Target, a GTP-binding protein from the TACK group: MRTARYSEISRKMRGADLVIHVIDARAPHLTRSPRLESMAEDRGIPLILALNKVDLVPEDVVRGWLLRLRSEGTPVAPISATGRLGTLRLRRLILRTAGRRPCRVLVVGYPKVGKSSLVNVLKGRHSASTSPVPGSPGYTRHFQLYRGRSGIYLVDSPGILPPEGGPLEMVVRGASPESLRNPVTPALELLRLAYRVEPELTEEYVGEPGEPSTDSLASLALRRGAIFRSTGEPNLAEAARMVIRDYHRGRLRAYFRPEWLSP

Starting minibinder: DEVRDRLRILRDRLAALLGRGDVTRRDLFAFFRRQFDEVDEAGGPDVFEIQDRMEVIQEQFLSALSRGDADIDRAMRRFDRSIN

Predicted starting complex, target first:
């Protein structure tokens, strides 16, 4: 599965002039793929970071992440694709970095980082696929191109990075809550992260004061009707899945601060 | 033309929203999301230009809201000049 995903991304890169790596402003360090960046570098293809979902994070936190990311020399654009924030600047950065028109762009990122929304911003709602573009170096007939705005063409469908890592990393990297064997562990880690950065909002979300625990999940389960009908006991796994879905949908305010990471 | 006509609709609705007082960043963001959705659904040959202009306007007003009423008034005057 993972090898097939990276092989597919590598194949799509051969049709691209530029890669957009979409990362999540709530967790840039966890939604960034050094392997993807190395793949682009090895092929001599420019890469831009799209720091998406900035509307879910305080402005000072976004500024701190931008400072860290830009110090590495990689171009970064802070955006909200669904909120239409910063997307004009991203288009300008794409064209400047690629240095050509037409510019073939491959969008890559973990699940649920907003790749589809960004693609819609770049190509519009009604763009039809075009015939393969002949004459490009390394071009193959296995790629579809979608005409976008301002001489930008989108290569095929976005590349999907496979989620990996520990419980919290899997969720932050877009793993489906239904696919997790133990959703309780990452859900508690999400609630504790939310509590650390937004204690009042998290207490309102849970319905109880104090640092979240398994008792908090039990209380949330009862409040939201996630119960085992046979016993009336709280279904912690289902409550945990609700928490994870709320995180993915932006309804749980949780994010990392850049100063928590070592230089 | 079509772009200016649509932006005048946006201007009037935005002025009505801001006239209520106590408008939050969340309120403004929700307002613009509804406007973008409306434009996107309607489509047409000018949809991209309208959306690009709306993105600039949204950014100006979100920024002005954080700084206060004088900056909101300045942003509104800038908007008015852009649509004549």
């Amino acid at each position: 599965m993972r090898t097939a995903r990276y092989s597919e991304i590598s194949r799509k890169m051969r049709g691209a002039d530029l890669v957009i790596h979409v990362i999540d402003a709530r967790a840039p360090h966890l939604t960034r793929s050094p392997r993807l960046e190395s793949m682009a570098e090895d092929r001599g293809i420019p890469l831009i970071l799209a720091l998406n979902k900035v509307d879910l994070v305080p402005e000072d936190v976004v500024r701190g992440w931008l400072l860290r990311l830009r110090s590495e020399g990689t171009p970064v654009a802070p955006i909200s694709a669904t909120g239409r924030l910063g997307t004009l600047r991203l288009r300008r950065l794409i064209l400047r970095t690629a240095g050509r028109r037409p510019c073939r762009v491959l969008v890559v990122g973990y699940p649920k980082v907003g790749k589809s929304s960004l693609v819609n911003v770049l190509k519009g709602r009604h763009s039809a696929s075009t015939s393969p573009v002949p004459g490009s170096p390394g071009y193959t007939r296995h790629f579809q191109l979608y005409r976008g705005r301002s001489g930008i063409y989108l290569v095929d469908s976005p590349g999907i990075l496979p989620p990996e890592g520990g419980p919290l990393e899997m969720v932050v990297r877009g793993a489906s809550p239904e696919s997790l064997r133990n959703p309780v562990t990452p859900a508690l880690e999400l609630l504790r992260l939310a509590y650390r950065v937004e204690p009042e909002l998290t207490e309102e979300y849970v319905g109880e004061p104090g640092e979240p625990s398994t008792d908090s999940l039990a209380s949330l389960a009862l409040r939201r009707g996630a119960i085992f009908r046979s016993t009336g006991e709280p279904n912690l796994a289902e409550a945990a899945r609700m928490v994870i879905r709320d995180y993915h949908r932006g309804r749980l305010r949780a994010y990392f601060r850049p100063e928590w990471l070592s230089p | 033309d079509e772009v200016r006509d649509r932006l005048r609709i946006l201007r009037d609705r935005l002025a009505a929203l801001l006239g209520r007082g106590d408008v939050t960043r969340r309120d403004l963001f929700a307002f613009f999301r509804r406007q973008f959705d409306e434009v996107d659904e309607a489509g047409g040959p000018d949809v991209f230009e309208i959306q690009d202009r709306m993105e600039v306007i949204q950014e100006q007003f979100l920024s002005a809201l954080s700084r206060g009423d004088a900056d909101i008034d300045r942003a509104m005057r800038r908007f008015d000049r852009s649509i004549n």

All structures and binding outcomes here came from prediction, and none was measured.

The first mutant changed the binder's third helix: F to Q at position 48, Q to E at 51, V to W at 56 and E to D at 59. Its predicted affinity trailed far behind that of the working design (the best so far, here the starting sequence). No reliable binding pose emerged. Originally, F48 had rested against target G124 and R149, Q51 had hydrogen-bonded to target R84, V56 had grazed target L88, and binder E59 had formed a salt bridge with target R89. The loss could not be traced to any one mutation.

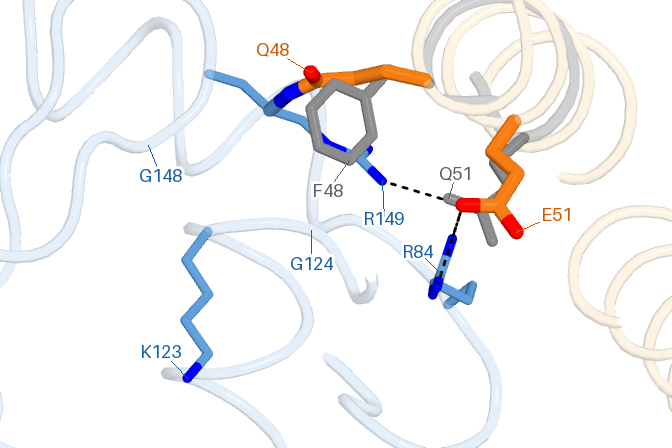
F to Q at 48 and Q to E at 51 near target R84, G124 and R149, with old side chains in gray, new ones in orange and target residues in blue. Only one of the repeated predictions is pictured each time, with dashes for its possible hydrogen bonds; a bond that most other predictions lack is treated as absent in the text.

For R to D at position 26, in the binder's second helix, the predicted verdict on binding was neutral. R26 had made no consistent contact, and D26 only brushed target R253. Elsewhere, binder D40 lost its salt bridge with target R125. The mutation was not adopted.

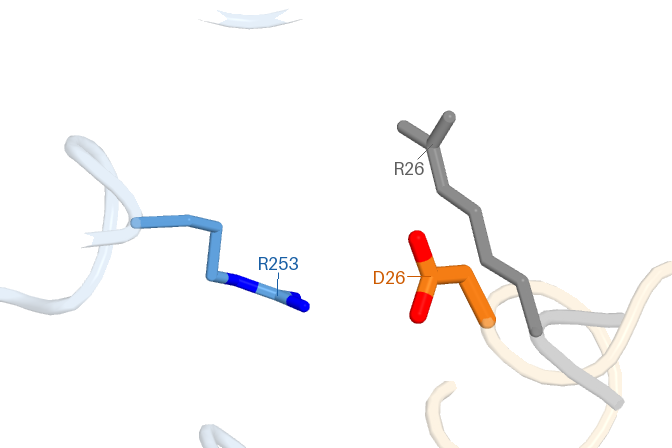
R to D at 26 beside target R253.

The next mutant combined F to Y at position 29, F to L at 48, D to E at 52 and E to Q at 55. Its computed affinity stood far below that of the working design, and it could not be placed on the target with confidence. F29 had lain against target D55, G83 and L85, and D52 had formed salt bridges with target R91 and R149. Binder E55 had hydrogen-bonded to the backbone of target G86, T87 and L88, where a helix begins. Exposed backbone NH groups at such sites suit a carboxylate, so neutralizing it may have been costly, although the accompanying mutations could also have been responsible.

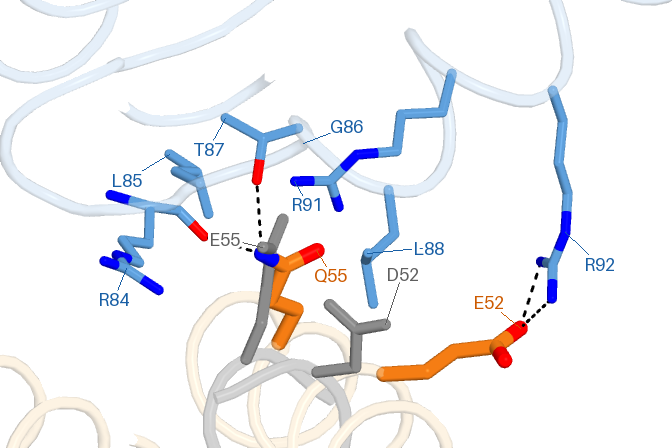
E to Q at 55 and D to E at 52 with target R84 through L88, R91 and R92.

The binder was altered by F to W at position 36 and E to Y at 59. Its modelled grip loosened. W36 kept the phenylalanine's contact with target R84 and also reached target V121 and R149, but Y59 gave up the salt bridge to target R89, only skimming that residue and L85. Binder R33 settled against target T82 and R84, bringing positive charges together, while binder R25 lost its salt bridge with target E59. Weaker charge pairing plausibly outweighed the larger ring's added contact.

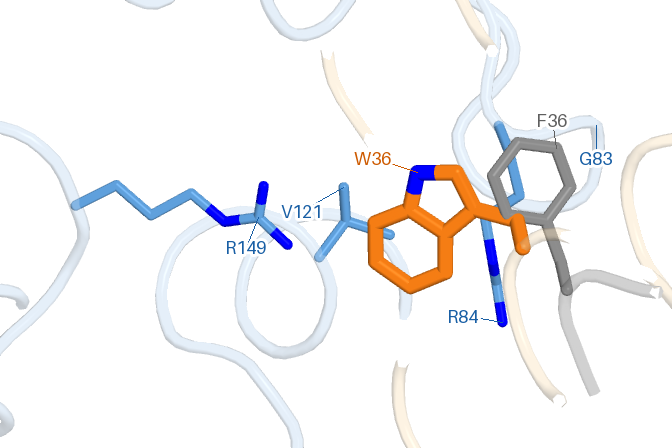
F to W at 36 among target G83, R84, V121 and R149.

The predicted affinity conferred by E to R at position 59 trailed that of the working design. The glutamate had paired with target R89, whereas the arginine found no lasting partner. This lone mutation suggested that the third helix benefited from a negative charge facing R89.

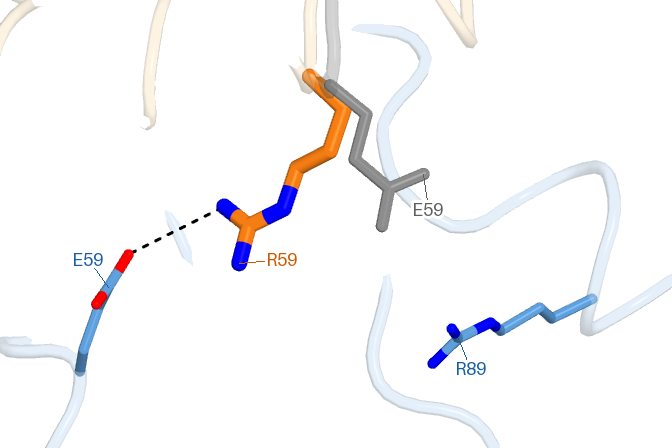
E to R at binder position 59 with the target's E59 and R89.

For F to D at position 48, the computed verdict on binding was favorable. The aspartate stayed against target G124 and R149, and a hydrogen bond to the backbone of target R125 replaced the earlier backbone bond to R149. Binder D40 also gained a backbone hydrogen bond to R125. A short, acidic side chain probably suited this arginine-flanked loop better than an aromatic ring, even though D48 formed no salt bridge. This mutant became the working design.

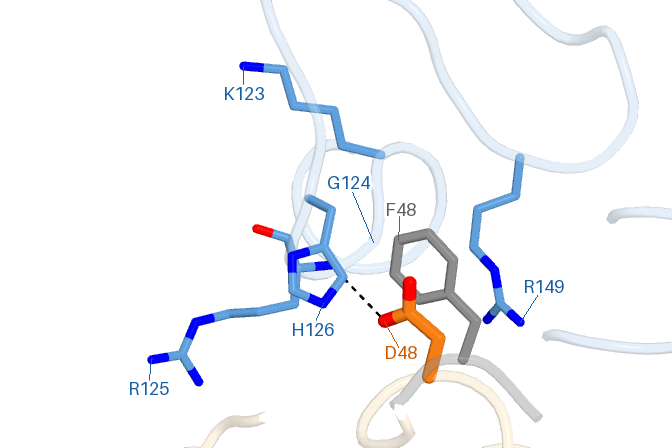
F to D at 48 with target K123 through H126 and R149.

After D to W at position 40 and G to R at 44, predicted affinity stood above that of the working design. W40, in the second helix, gave up a salt bridge with target R125 but kept the backbone hydrogen bond and spread across target N120, G124 and R125. Loop residue 44 bonded to target H126 through the backbone both before and after. Binder G43 and R33 added hydrogen bonds to target H126 and T82, respectively. The broad indole ring covering the target loop was a likely contributor, though neither mutation was tested alone. Both were carried forward.

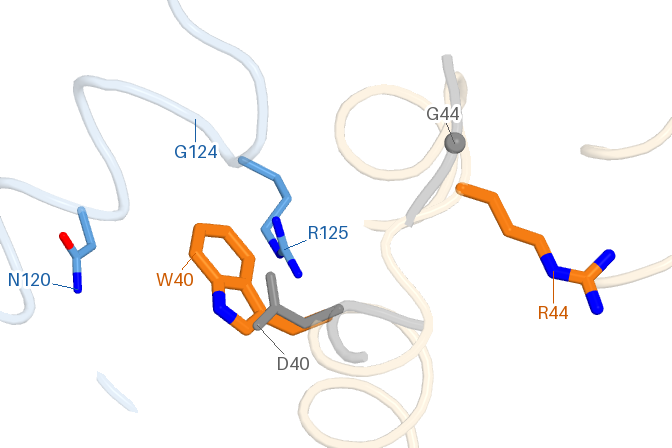
D to W at 40 and G to R at 44, with target N120, G124 and R125.

The binder was next altered by R to N at position 33 and E to Y at 55. Its predicted grip loosened greatly, and it shifted to a different pose. R33 had bonded to target T82, and binder E55 to target G86 through L88. Now N33 bonded to target Y146, and Y55 lay against target S116, S157 and P158. A bulky, neutral tyrosine could hardly reproduce the glutamate's hydrogen bonds, which may explain why the original arrangement was abandoned.

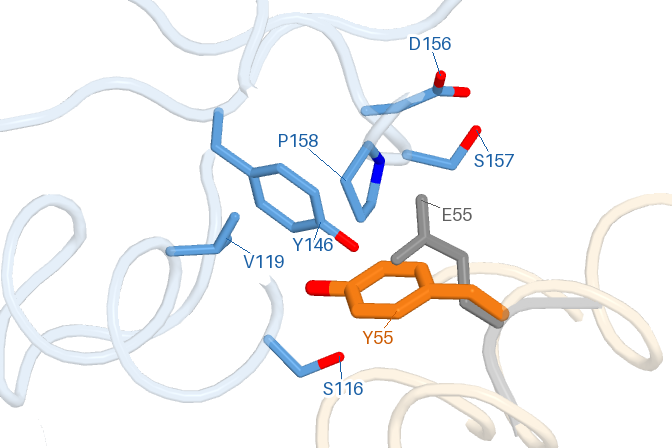
E to Y at 55, with the old binder laid onto the new pose, near target S116, Y146, S157 and P158.

The computed affinity conferred by D to E at position 48 fell short of the working design's. E48 still touched target G124 and R149 and bonded to the backbone of R125, so the contacts did not explain the decline. The longer, more flexible side chain may have paid more to hold the same position.

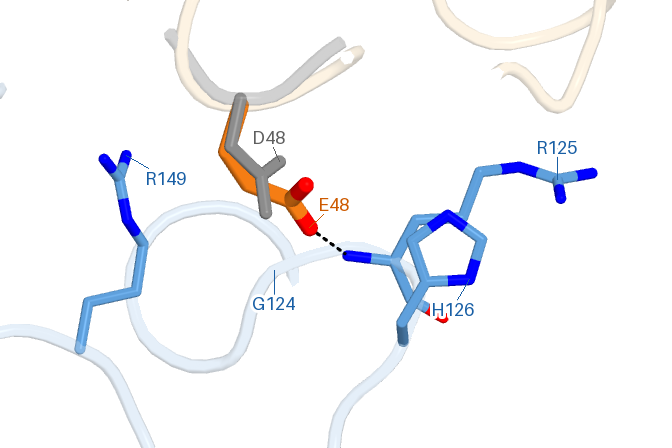
D to E at 48 with target G124, R125, H126 and R149.

For V to A at position 39, the predicted verdict on binding was neutral. Neither side chain at this second-helix position engaged the target consistently. Binder Q51 lost its hydrogen bond to target R84 at no evident cost, hinting that this bond was dispensable. The working design kept V39.

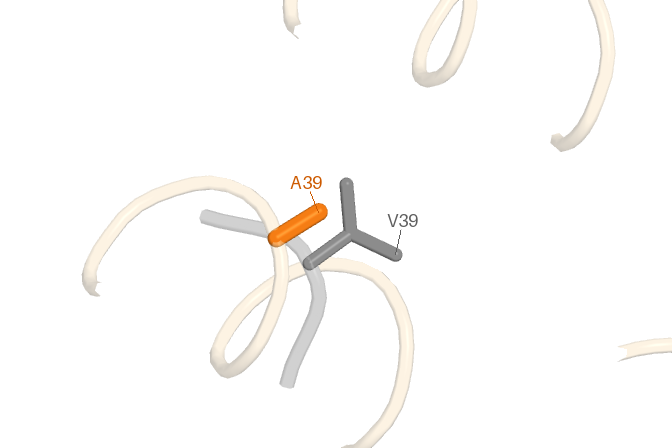
V to A at 39, with no target residue close enough to be drawn.

After E to K at position 55 and V to L at 56, modelled affinity stood far below that of the working design. The prediction settled on no dependable pose. V56 had only grazed target L88, whereas binder E55 had been hydrogen-bonded to target G86 through L88. Lysine cannot accept those bonds and would bring positive charge near target R84 and R91, making it the likelier cause.

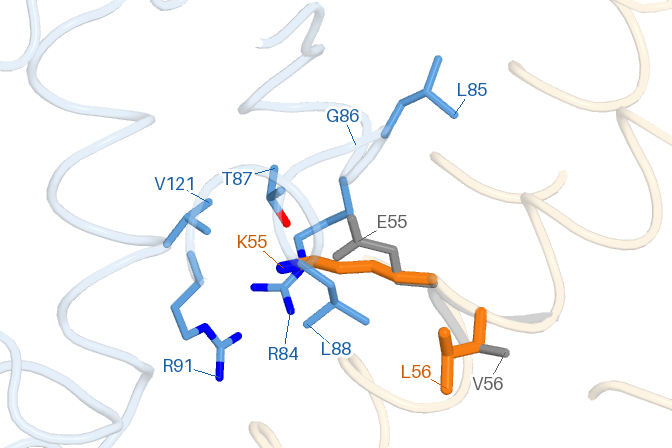
E to K at 55 and V to L at 56, laid onto the earlier design's pose, with target R84 through L88 and R91.

The binder was altered by F to A at position 36. Its predicted grip loosened sharply. The ring had covered target G83 and R84, but alanine reached only R84. Binder W40 picked up contact with R84, while binder F29 lost target G83 and binder E55 no longer nestled against target L88. The phenylalanine therefore seemed both to fill space over the target loop and to keep neighboring residues seated.

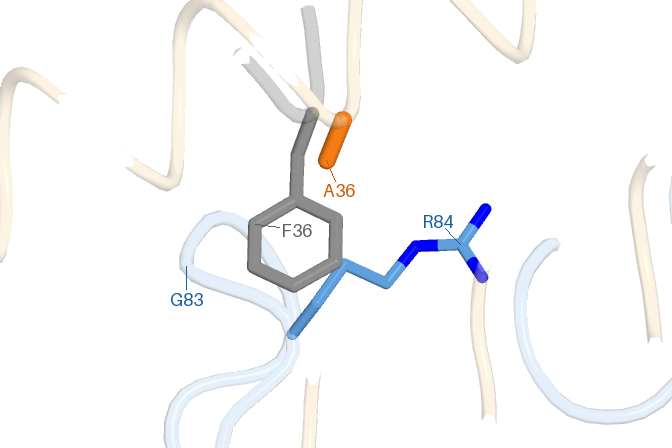
F to A at 36 with target G83 and R84.

Another mutant combined R to D at position 26, P to A at 45, V to S at 47 and Q to L at 51. Its predicted affinity exceeded that of the working design. D26 now formed a salt bridge with target R253, where R26 had lacked a partner. L51 lost the hydrogen bond to target R84 but stayed against it, perhaps suiting the arginine's nonpolar stem. Position 47 still touched target R125, and loop position 45 still brushed target H126. No single mutation could take the credit, especially as D26 alone had been neutral in the starting design. All four were carried forward.

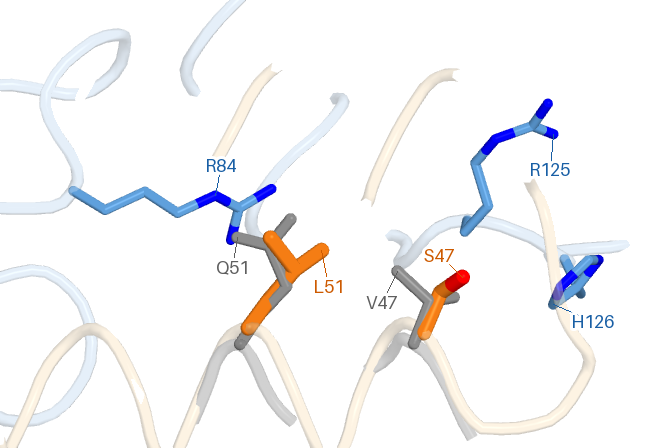
V to S at 47 and Q to L at 51 with target R84, R125 and H126.

For D to R at position 26, F to S at 36, W to N at 40 and E to W at 59, the computed verdict on binding was strongly unfavorable. No credible pose remained. The mutations removed the acids paired with target R253 and R89 and the rings covering target G83, R84 and the loop around R125. The decline agreed with the earlier single mutations at 36 and 59, and the mutant was set aside.

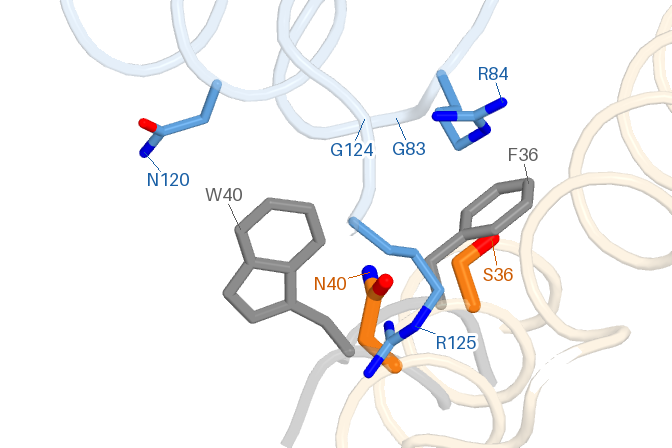
W to N at 40 and F to S at 36 with target G83, R84, N120, G124 and R125.

The best design overall, predicted to bind far better than the start and with a confidently modelled interface, carried D26, W40, R44, A45, S47, D48 and L51: DEVRDRLRILRDRLAALLGRGDVTRDDLFAFFRRQFDEVWEAGRADSDEILDRMEVIQEQFLSALSRGDADIDRAMRRFDRSIN

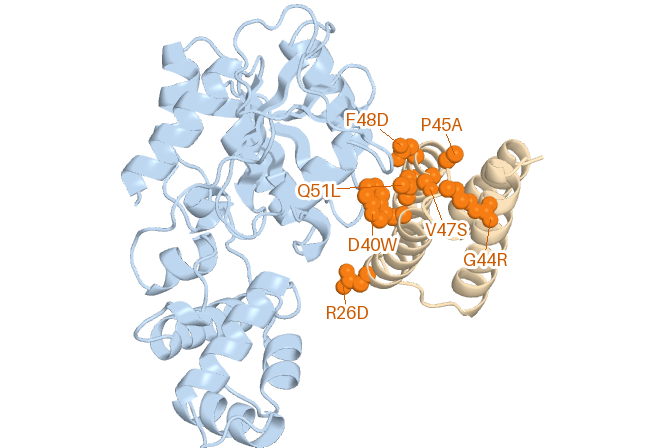
The final complex, with the target in pale blue, the binder in pale orange and side chains that differ from the start as orange spheres.

Overall, the predictions favored a binder that met this arginine-rich surface with well-placed acids and covered its loops with aromatic rings. Single mutations supported F36 over target G83 and R84, binder E59 facing target R89, and aspartate at 48 beside target R125 and R149. Binder E55 appeared to anchor the pose at target G86 through L88: every mutant lacking it fared far worse, although each had other mutations too. The favored design also placed F29 on target L85, D52 between target R91 and R149, W40 across target N120, G124 and R125, L51 against target R84, and D26 opposite target R253, while binder R25 and R33 paired with target E59 and D55. The predictions argued against removing the ring at 36, lengthening the acid at 48, reversing the charge at 59 and, less directly, replacing the glutamate at 55.